# Reshaping an antibody against Legionella MIP

Let's begin with the surface our antibody covers: a pocket lined with aromatic and aliphatic side chains, bordered by a glycine-rich loop and a few charged residues. It belongs to the FKBP-type PPIase domain of MIP, an outer membrane protein of Legionella pneumophila.

Here is the target: SDTVTVEYTGRLIDGTVFDSTEKTGKPATFQVSQVIPGWTEALQLMPAGSTWEIYVPSGLAYGPRSVGGPIGPNETLIFKIHLISVKKSS

And here is the starting Fv: VH: EVQLVQSGAEVKKPGESLKISCKGSGYFGMMDYIGWVRQMPGKGLEWMGIIGIFFNWIRYSPSFQGQVTISADKSITTAYLQWSSLKASDTAMYYCARKVVSLGAFLVDLWGQGTLVTVSS VL: DIVMTQTPLSSPVTLGQPASISCRSSQSLLDPNWGNFLSWLQQRPGQPPRLLIYEASIRFSGVPDRFSGSGAGTDFTLKISRVEAEDVGVYYCMQDLDVLPTFGGGTKVEIK

Here is the predicted structure of the unmutated complex.
């Protein structure tokens, strides 16, 4: 599958930031097929260079399962994603 | 490269307190956990609890709830395991491990070298 | 808690022969989005555990291809195609579906 390089911030509905590339200071790389389904759907539609804010319902994220920390069961997640580049796998 | 380095072996008497440490080097994600695992002499592995370093979010195994305290100092990426009053039955090897939680991965990928704690009269 | 049950407790094996270890969980470890939350660990004598397999079948980096994992849901198997001297140790399955994982009881692999 394709690989993307992104800058992003993930937060809960209440504004709590649970993950952010701003804290690490460098972009992250993911395979489009190997992320939460809400990201896979968004990344397939996003043009390179764009910045989207997406609301990901729990069924397209972590679902009823608690992953711990600030993300509880059935949590809706909000991401601001800046898609830097897309590299095709083959 | 990411590593977990634990504090050295301890020899203690019953009733004494103890705090051991697990320091991570290299990159840790905001959602990563450090957990503590006990291995009693000649026995298997038992997960004691985990802590999210950045959020100070703690979950204990029911068997260990109230028996130990897990804490962290995110400024130095270090988790701690502590006893207020050691028992002889606390004699064991204690490992720390990292659980990665990310948009693209869930796995326990790193283990510390272990801290042997011996509690005897 | 999710209970993990391993068999056998001990697996004496002749060098160069295969070994097979079974793990059963008390409930399904399958996540529709992430697959099976089952890992296999190896603990050599005197050493900390190390990850061999995650998501039931994915070999961790640096793990030789003689190690393979299979299974889904509640029943999982670790195979070593040809046991070598350095494979002696205790093998654990571990569920990672819950925030706090749990281990199986361990299987000792030794050379006879």
């Amino acid at each position: 599958s394709d690989t993307v390089t992104v800058e992003y911030t993930g937060r809960l509905i209440d504004g709590t930031v649970f993950d952010s590339t701003e804290k690490t200071g460098k972009p992250a790389t993911f395979q489009v097929s190997q992320v939460i389904p809400g990201w896979t759907e968004a990344l397939q539609l996003m043009p390179a260079g764009s910045t989207w804010e997406i609301y990901v319902p729990s069924g397209l994220a972590y679902g009823p399962r608690s992953v711990g920390g600030p993300i509880g069961p059935n949590e809706t997640l909000i991401f601001k994603i800046h898609l830097i580049s897309v590299k095709k796998s083959s | 490269e990411v590593q977990l380095v634990q504090s050295g072996a301890e020899v203690k008497k019953p009733g004494e307190s103890l705090k051991i440490s697990c320091k991570g080097s290299g990159y840790f994600g905001m959602m990563d956990y450090i957990g503590w695992v006990r291995q009693m002499p000649g026995k298997g592995l038992e997960w004691m609890g985990i802590i999210g370093i950045f959020f100070n979010w703690i979950r204990y195994s029911p068997s260990f709830q109230g028996q130990v305290t897990i804490s962290a100092d995110k400024s130095i990426t270090t988790a701690y395991l502590q006893w207020s009053s050691l028992k002889a039955s606390d004699t064991a090897m204690y490992y720390c491990a990292r659980k990665v939680v990310s948009l693209g991965a869930f796995l326990v990928d790193l283990w510390g070298q272990g801290t042997l704690v011996t509690v005897s009269s | 808690d999710i209970v993990m049950t391993q068999t056998p407790l001990s697996s004496p094996v002749t060098l160069g022969q295969p070994a097979s270890i079974s793990c059963r969980s008390s409930q399904s470890l399958l996540d529709p989005n992430w697959g099976n939350f089952l890992s296999w660990l190896q603990q050599r004598p005197g050493q900390p555990p190390r990850l061999l397999i995650y998501e039931a079948s994915i070999r961790f980096s640096g793990v030789p291809d003689r190690f393979s994992g299979s299974g889904a849901g509640t029943d999982f198997t670790l195979k070593i195609s040809r046991v070598e001297a350095e494979d002696v140790g205790v093998y654990y399955c571990m569920q990672d579906l819950d925030v706090l994982p749990t281990f199986g009881g361990g299987t000792k692999v030794e050379i006879k």

Every structure and binding effect you will meet is a computed prediction, with no experiment behind it. Antibody residues carry a VH or VL label, unlabelled residues are the target's, and numbering runs sequentially along each chain.

## VH F55V

Binding-wise, our first candidate, VH F55V, is predicted to be essentially unchanged. In CDR-H2, the phenylalanine rests against F18 and P70, whereas valine only grazes F18. The full ring seems dispensable, and we keep the starting design.

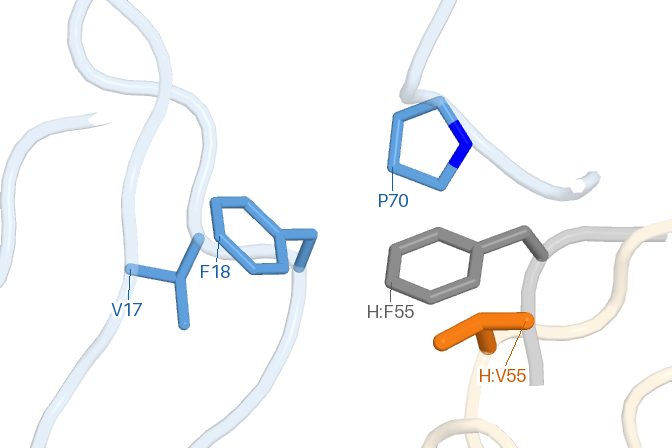
VH F55V beside V17, F18 and P70, with the old side chain gray, the new one orange and target residues blue. Throughout, dashed lines are the polar contacts of just the one model drawn; the description keeps to bonds found in a majority of the models.

## VH F106I

Versus the best design so far, VH F106I is probably the stronger binder. This CDR-H3 position goes from touching Y62 and V67 to touching Y62 alone. The contacts don't explain the gain, though a smaller hydrophobe may fit more comfortably. We carry it forward.

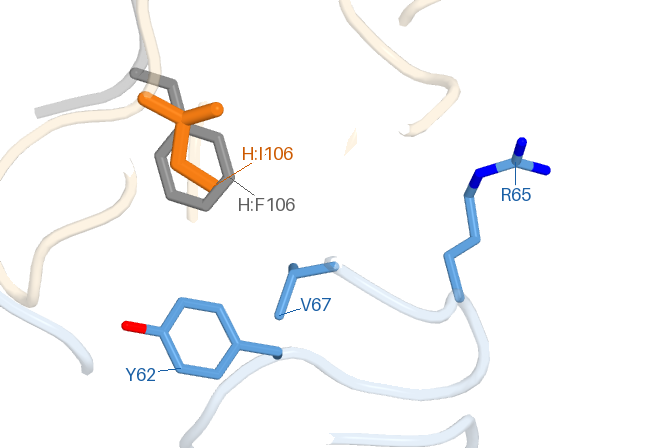
VH F106I with Y62, R65 and V67.

## VH Y33L

It would seem that VH Y33L leaves predicted affinity far higher. The CDR-H1 tyrosine hydrogen-bonds to the backbone of V67, G68 and G69, while leucine merely brushes that loop. Elsewhere, VL W34 gains a hydrogen bond to the A61 backbone. Perhaps shedding bulk lets the antibody settle better. We keep the leucine.

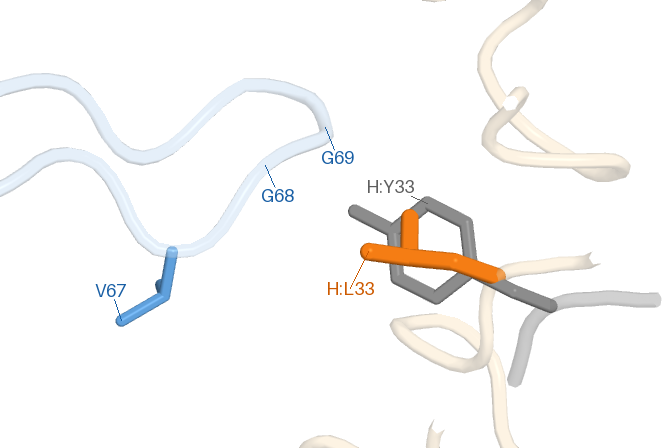
VH Y33L beside V67, G68 and G69.

## VL W34F

If the binder takes on VL W34F, we expect slightly enhanced engagement. In CDR-L1, either ring lies against I36 and Y62, but phenylalanine gives up that bond to A61. Hydrophobic fit may matter more here, and this replacement stays too.

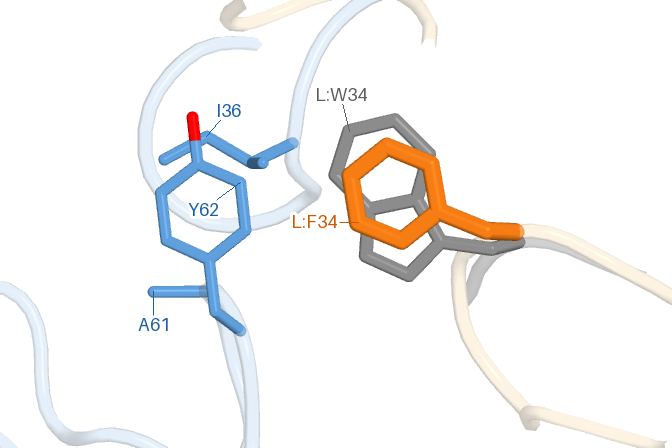
VL W34F with I36, A61 and Y62.

## VL D31Y

Now, when it comes to VL D31Y, modelled binding gets far worse. CDR-L1 trades its salt bridge with R65 for packing on Y62, P64 and R65 and hydrogen bonds to the Y62 and G63 backbone. Meanwhile, VL N33 loses its bonds to G59 and A61, and positive VH K99 comes close to R65. Poorer charge balance and a disturbed loop could both contribute. Aspartate stays.

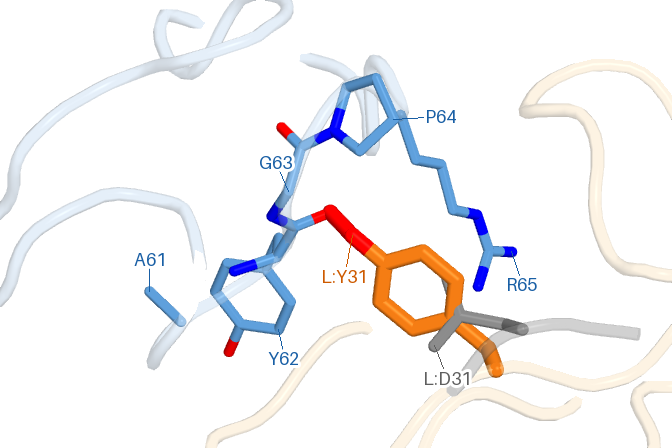
VL D31Y along the stretch from A61 to R65.

## VH W57Y

Binding-wise, VH W57Y is computed to be about the same. Either aromatic in CDR-H2 lies over G68 and G69, which suggests that this exposed backbone accepts a flat ring of either size. We retain tryptophan.

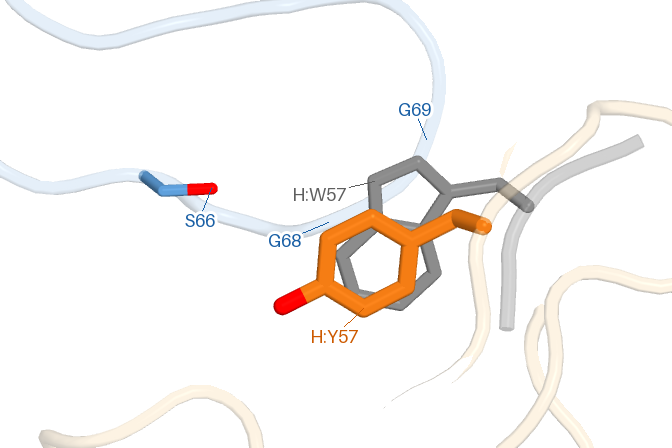
VH W57Y with S66, G68 and G69.

## VH I106G

Against the best design so far, VH I106G is predicted to be a much weaker binder. Glycine loses the contact with Y62, VH S102 loses its hydrogen bond to that residue, and VH L103 stops packing against I36. The isoleucine, which we keep, may therefore brace its CDR-H3 neighbours.

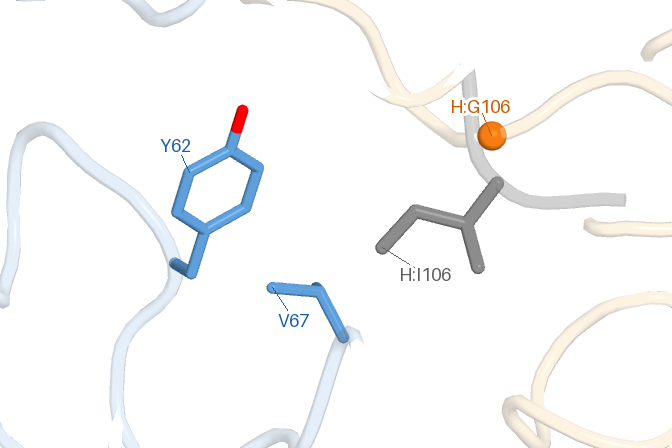
VH I106G beside Y62 and V67.

## VH L103Y

VH L103Y would seem to leave computed affinity lower. This CDR-H3 leucine sits in the pocket among Y8, F30, V35, I36, W39 and F79. Tyrosine keeps most of those partners, adds F18 and hydrogen-bonds to D19, but VH M31 comes off P70 and I71. The larger, more polar side chain may shift how the antibody sits, and we stay with leucine.

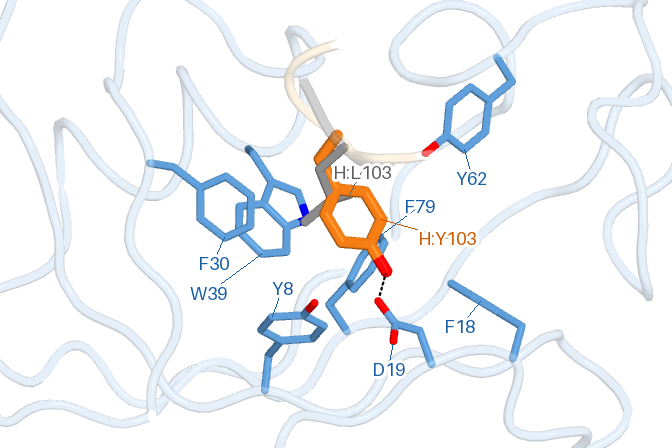
VH L103Y among Y8, F18, D19, F30, W39, Y62 and F79.

## VL L97E

If the binder takes on VL L97E, its modelled engagement is preserved. In CDR-L3, packing against R65 gives way to a salt bridge and a backbone hydrogen bond. With VL D31 already paired to that arginine, a second acid may add little. We leave this candidate aside.

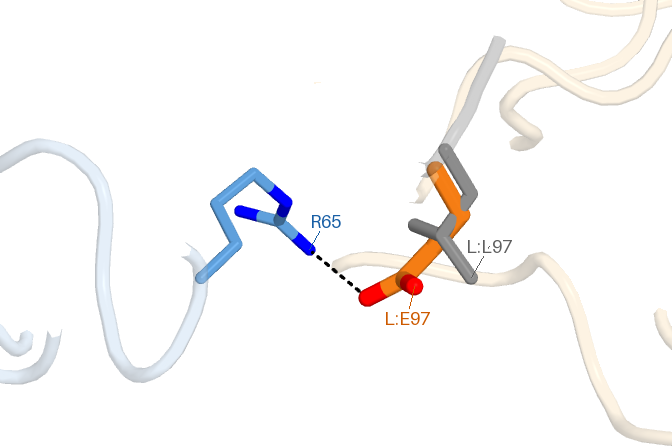
VL L97E next to R65.

## VH S102K

When it comes to VH S102K, predicted binding gets worse. Both residues bond to Y62 through their CDR-H3 backbone, but with lysine the bridge between VL D31 and R65 disappears, and VH M30 leaves D19 and K23. Extra positive charge may be unwelcome here. Serine stays.

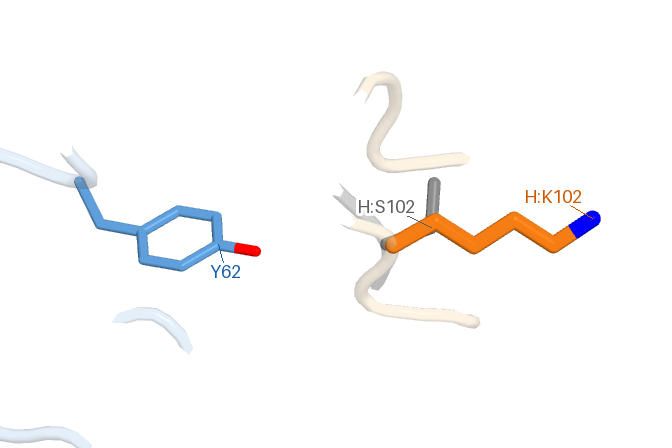
VH S102K next to Y62.

## VH F54E

Binding-wise, VH F54E is predicted to be slightly improved. The CDR-H2 phenylalanine leans on K23, whereas glutamate forms a salt bridge with it, plausibly a better match for a lysine. VH W57 also gains a hydrogen bond to the G69 backbone. We adopt the glutamate.

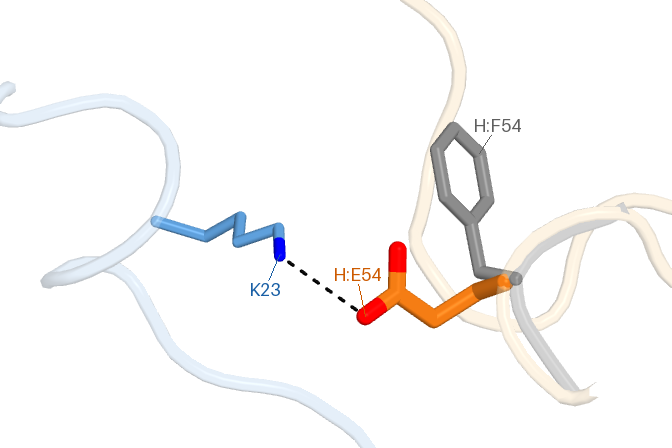
VH F54E next to K23.

## VL L97F

Versus the best design so far, VL L97F is expected to bind about equally well. Phenylalanine lies against R65 as leucine does, and adds a backbone hydrogen bond to it. This position looks tolerant, and we keep leucine.

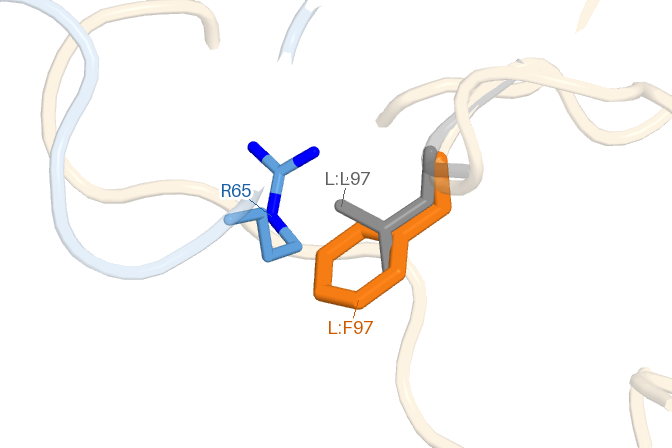
VL L97F beside R65.

## VL V99T

It would seem that VL V99T leaves predicted affinity where it is. CDR-L3 exchanges contact with V67 for a hydrogen bond to the S66 backbone, while VH E54 loses its salt bridge and VH L103 its contact with V35. Gains and losses may cancel, and valine remains.

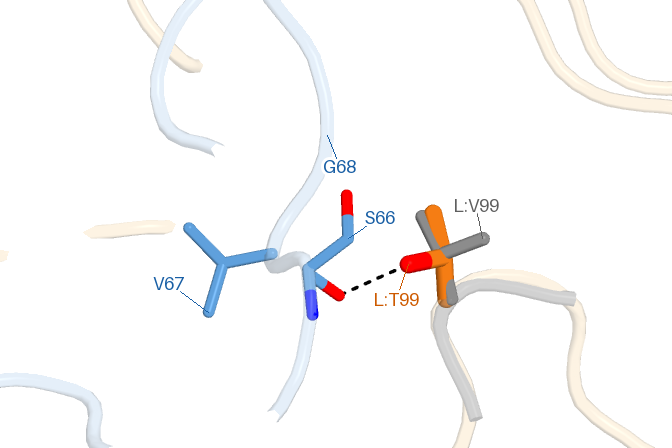
VL V99T with S66, V67 and G68.

## VH L103D

Give the binder VH L103D, and we expect its engagement to be severely impaired. Leucine fills the pocket, but this candidate cannot be placed reliably on the target, so we have no new contacts to interpret. Burying a charge among those hydrophobic residues is presumably costly. We keep leucine.

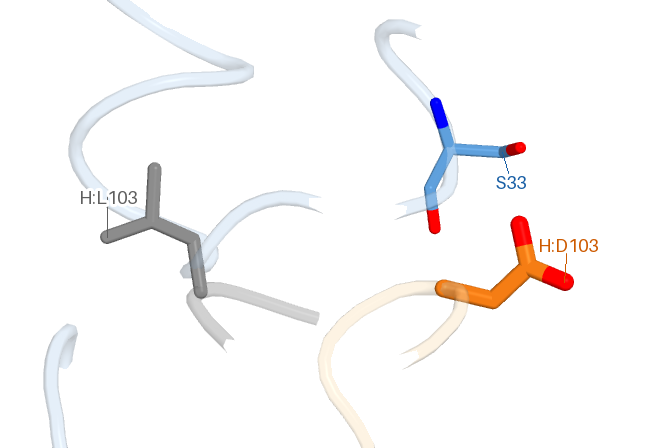
VH L103D near S33, with the old binder superimposed on the new pose.

## VH G104M

Now, with VH G104M, modelled binding gets better. Glycine only skims Q34 and V35, whereas methionine reaches from CDR-H3 to settle against F30 and Q34. It probably extends the hydrophobic contact around VH L103, and we carry it forward.

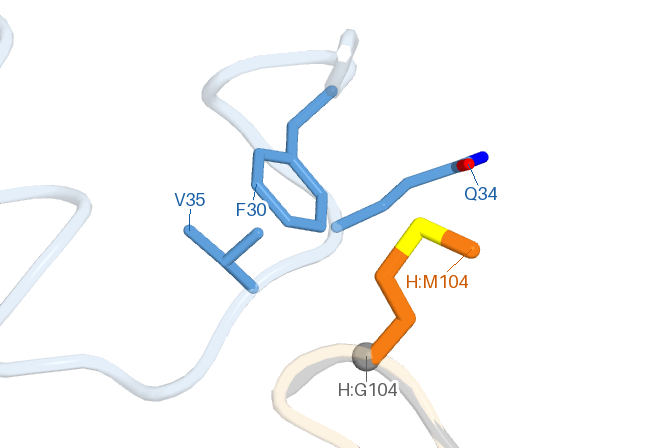
VH G104M with F30, Q34 and V35.

## VH F55A

In binding terms, VH F55A is computed to be impaired. The packing on F18 and P70 dwindles to a light touch on G69 and P70, and VH M31 loses P70 and I71. Since valine is tolerated, albeit in an earlier design, alanine may simply be too small. Phenylalanine stays.

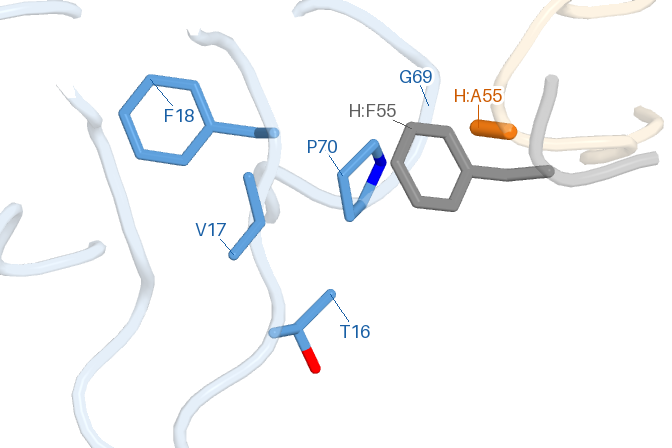
VH F55A among T16, V17, F18, G69 and P70.

## VH M30L

Compared with the best design so far, VH M30L is predicted to be about as good a binder. Both CDR-H1 side chains cover V17, F18, D19 and K23, so they look interchangeable, even though VH E54 loses its salt bridge and VH F55 shifts from F18 to T16. We retain methionine.

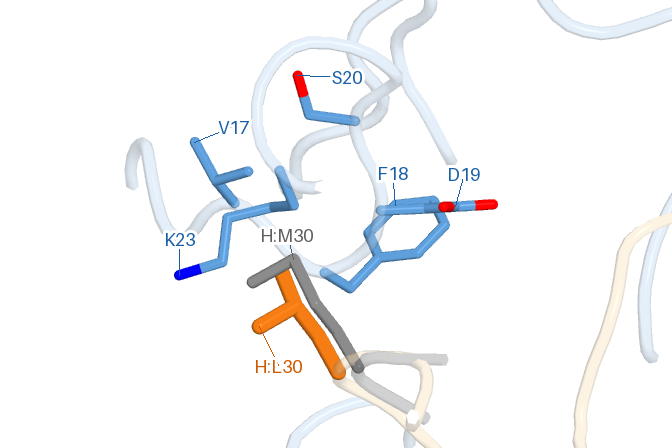
VH M30L with V17, F18, D19, S20 and K23.

## VL D31E

VL D31E appears to leave computed affinity about level. Glutamate loses the salt bridge and only grazes the stretch from Y62 to R65, but VL D98 now pairs with R65. That substitute partner may be why this replacement is tolerated while tyrosine is not. We keep aspartate.

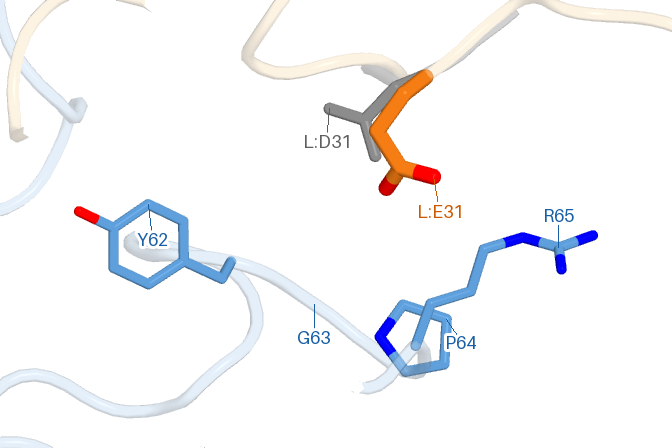
VL D31E beside Y62, G63, P64 and R65.

## VH F55Y

If the binder takes on VH F55Y, its engagement is expected to be preserved. Tyrosine keeps the contacts with F18 and P70 and adds a hydrogen bond to the V17 backbone, while VH M31 loses P70. The hydroxyl seems to bring no net benefit, so phenylalanine remains.

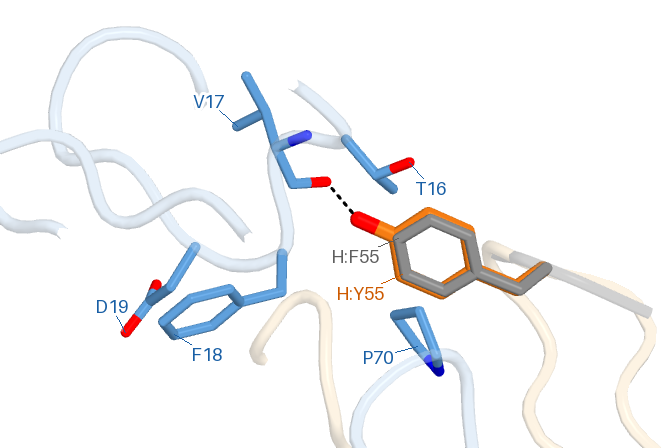
VH F55Y among T16, V17, F18, D19 and P70.

## VH Y33L+F54E+G104M+F106I with VL W34F

Our best design overall carries these five replacements. It is predicted to bind far better than the start, and its interface is modelled with confidence.

Here is its sequence: VH: EVQLVQSGAEVKKPGESLKISCKGSGYFGMMDLIGWVRQMPGKGLEWMGIIGIEFNWIRYSPSFQGQVTISADKSITTAYLQWSSLKASDTAMYYCARKVVSLMAILVDLWGQGTLVTVSS VL: DIVMTQTPLSSPVTLGQPASISCRSSQSLLDPNFGNFLSWLQQRPGQPPRLLIYEASIRFSGVPDRFSGSGAGTDFTLKISRVEAEDVGVYYCMQDLDVLPTFGGGTKVEIK

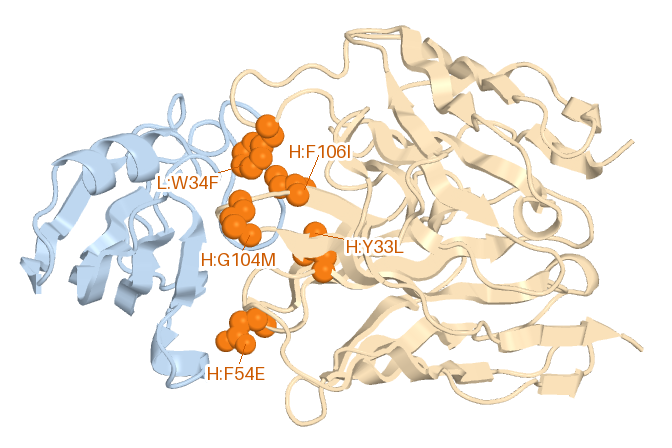
The whole final complex, with the target pale blue, the binder pale orange and side chains that differ from the start as orange spheres.

So what does this target want? At the centre, the predictions favor a hydrophobic CDR-H3: leucine at VH 103 in the pocket, its backbone bonded to I36, with methionine at VH 104 against F30 and Q34 and isoleucine at VH 106 against Y62. Around it, they prefer leucine at VH 33 and, slightly, phenylalanine at VL 34 over larger residues that make more hydrogen bonds. They accept either tested aromatic at VH 57, and valine or an aromatic ring at VH 55.

At the rim, they favor an acidic partner for R65, supplied by VL D31. Glutamate at VH 54, facing K23, gives a small predicted gain, although its salt bridge comes and goes.

They disfavor aspartate or tyrosine in the pocket, lysine at VH 102, tyrosine at VL 31, and cutting VH 106 down to glycine or VH 55 to alanine. On this surface, the predictions tend to reward a well-sized side chain more than an extra hydrogen bond.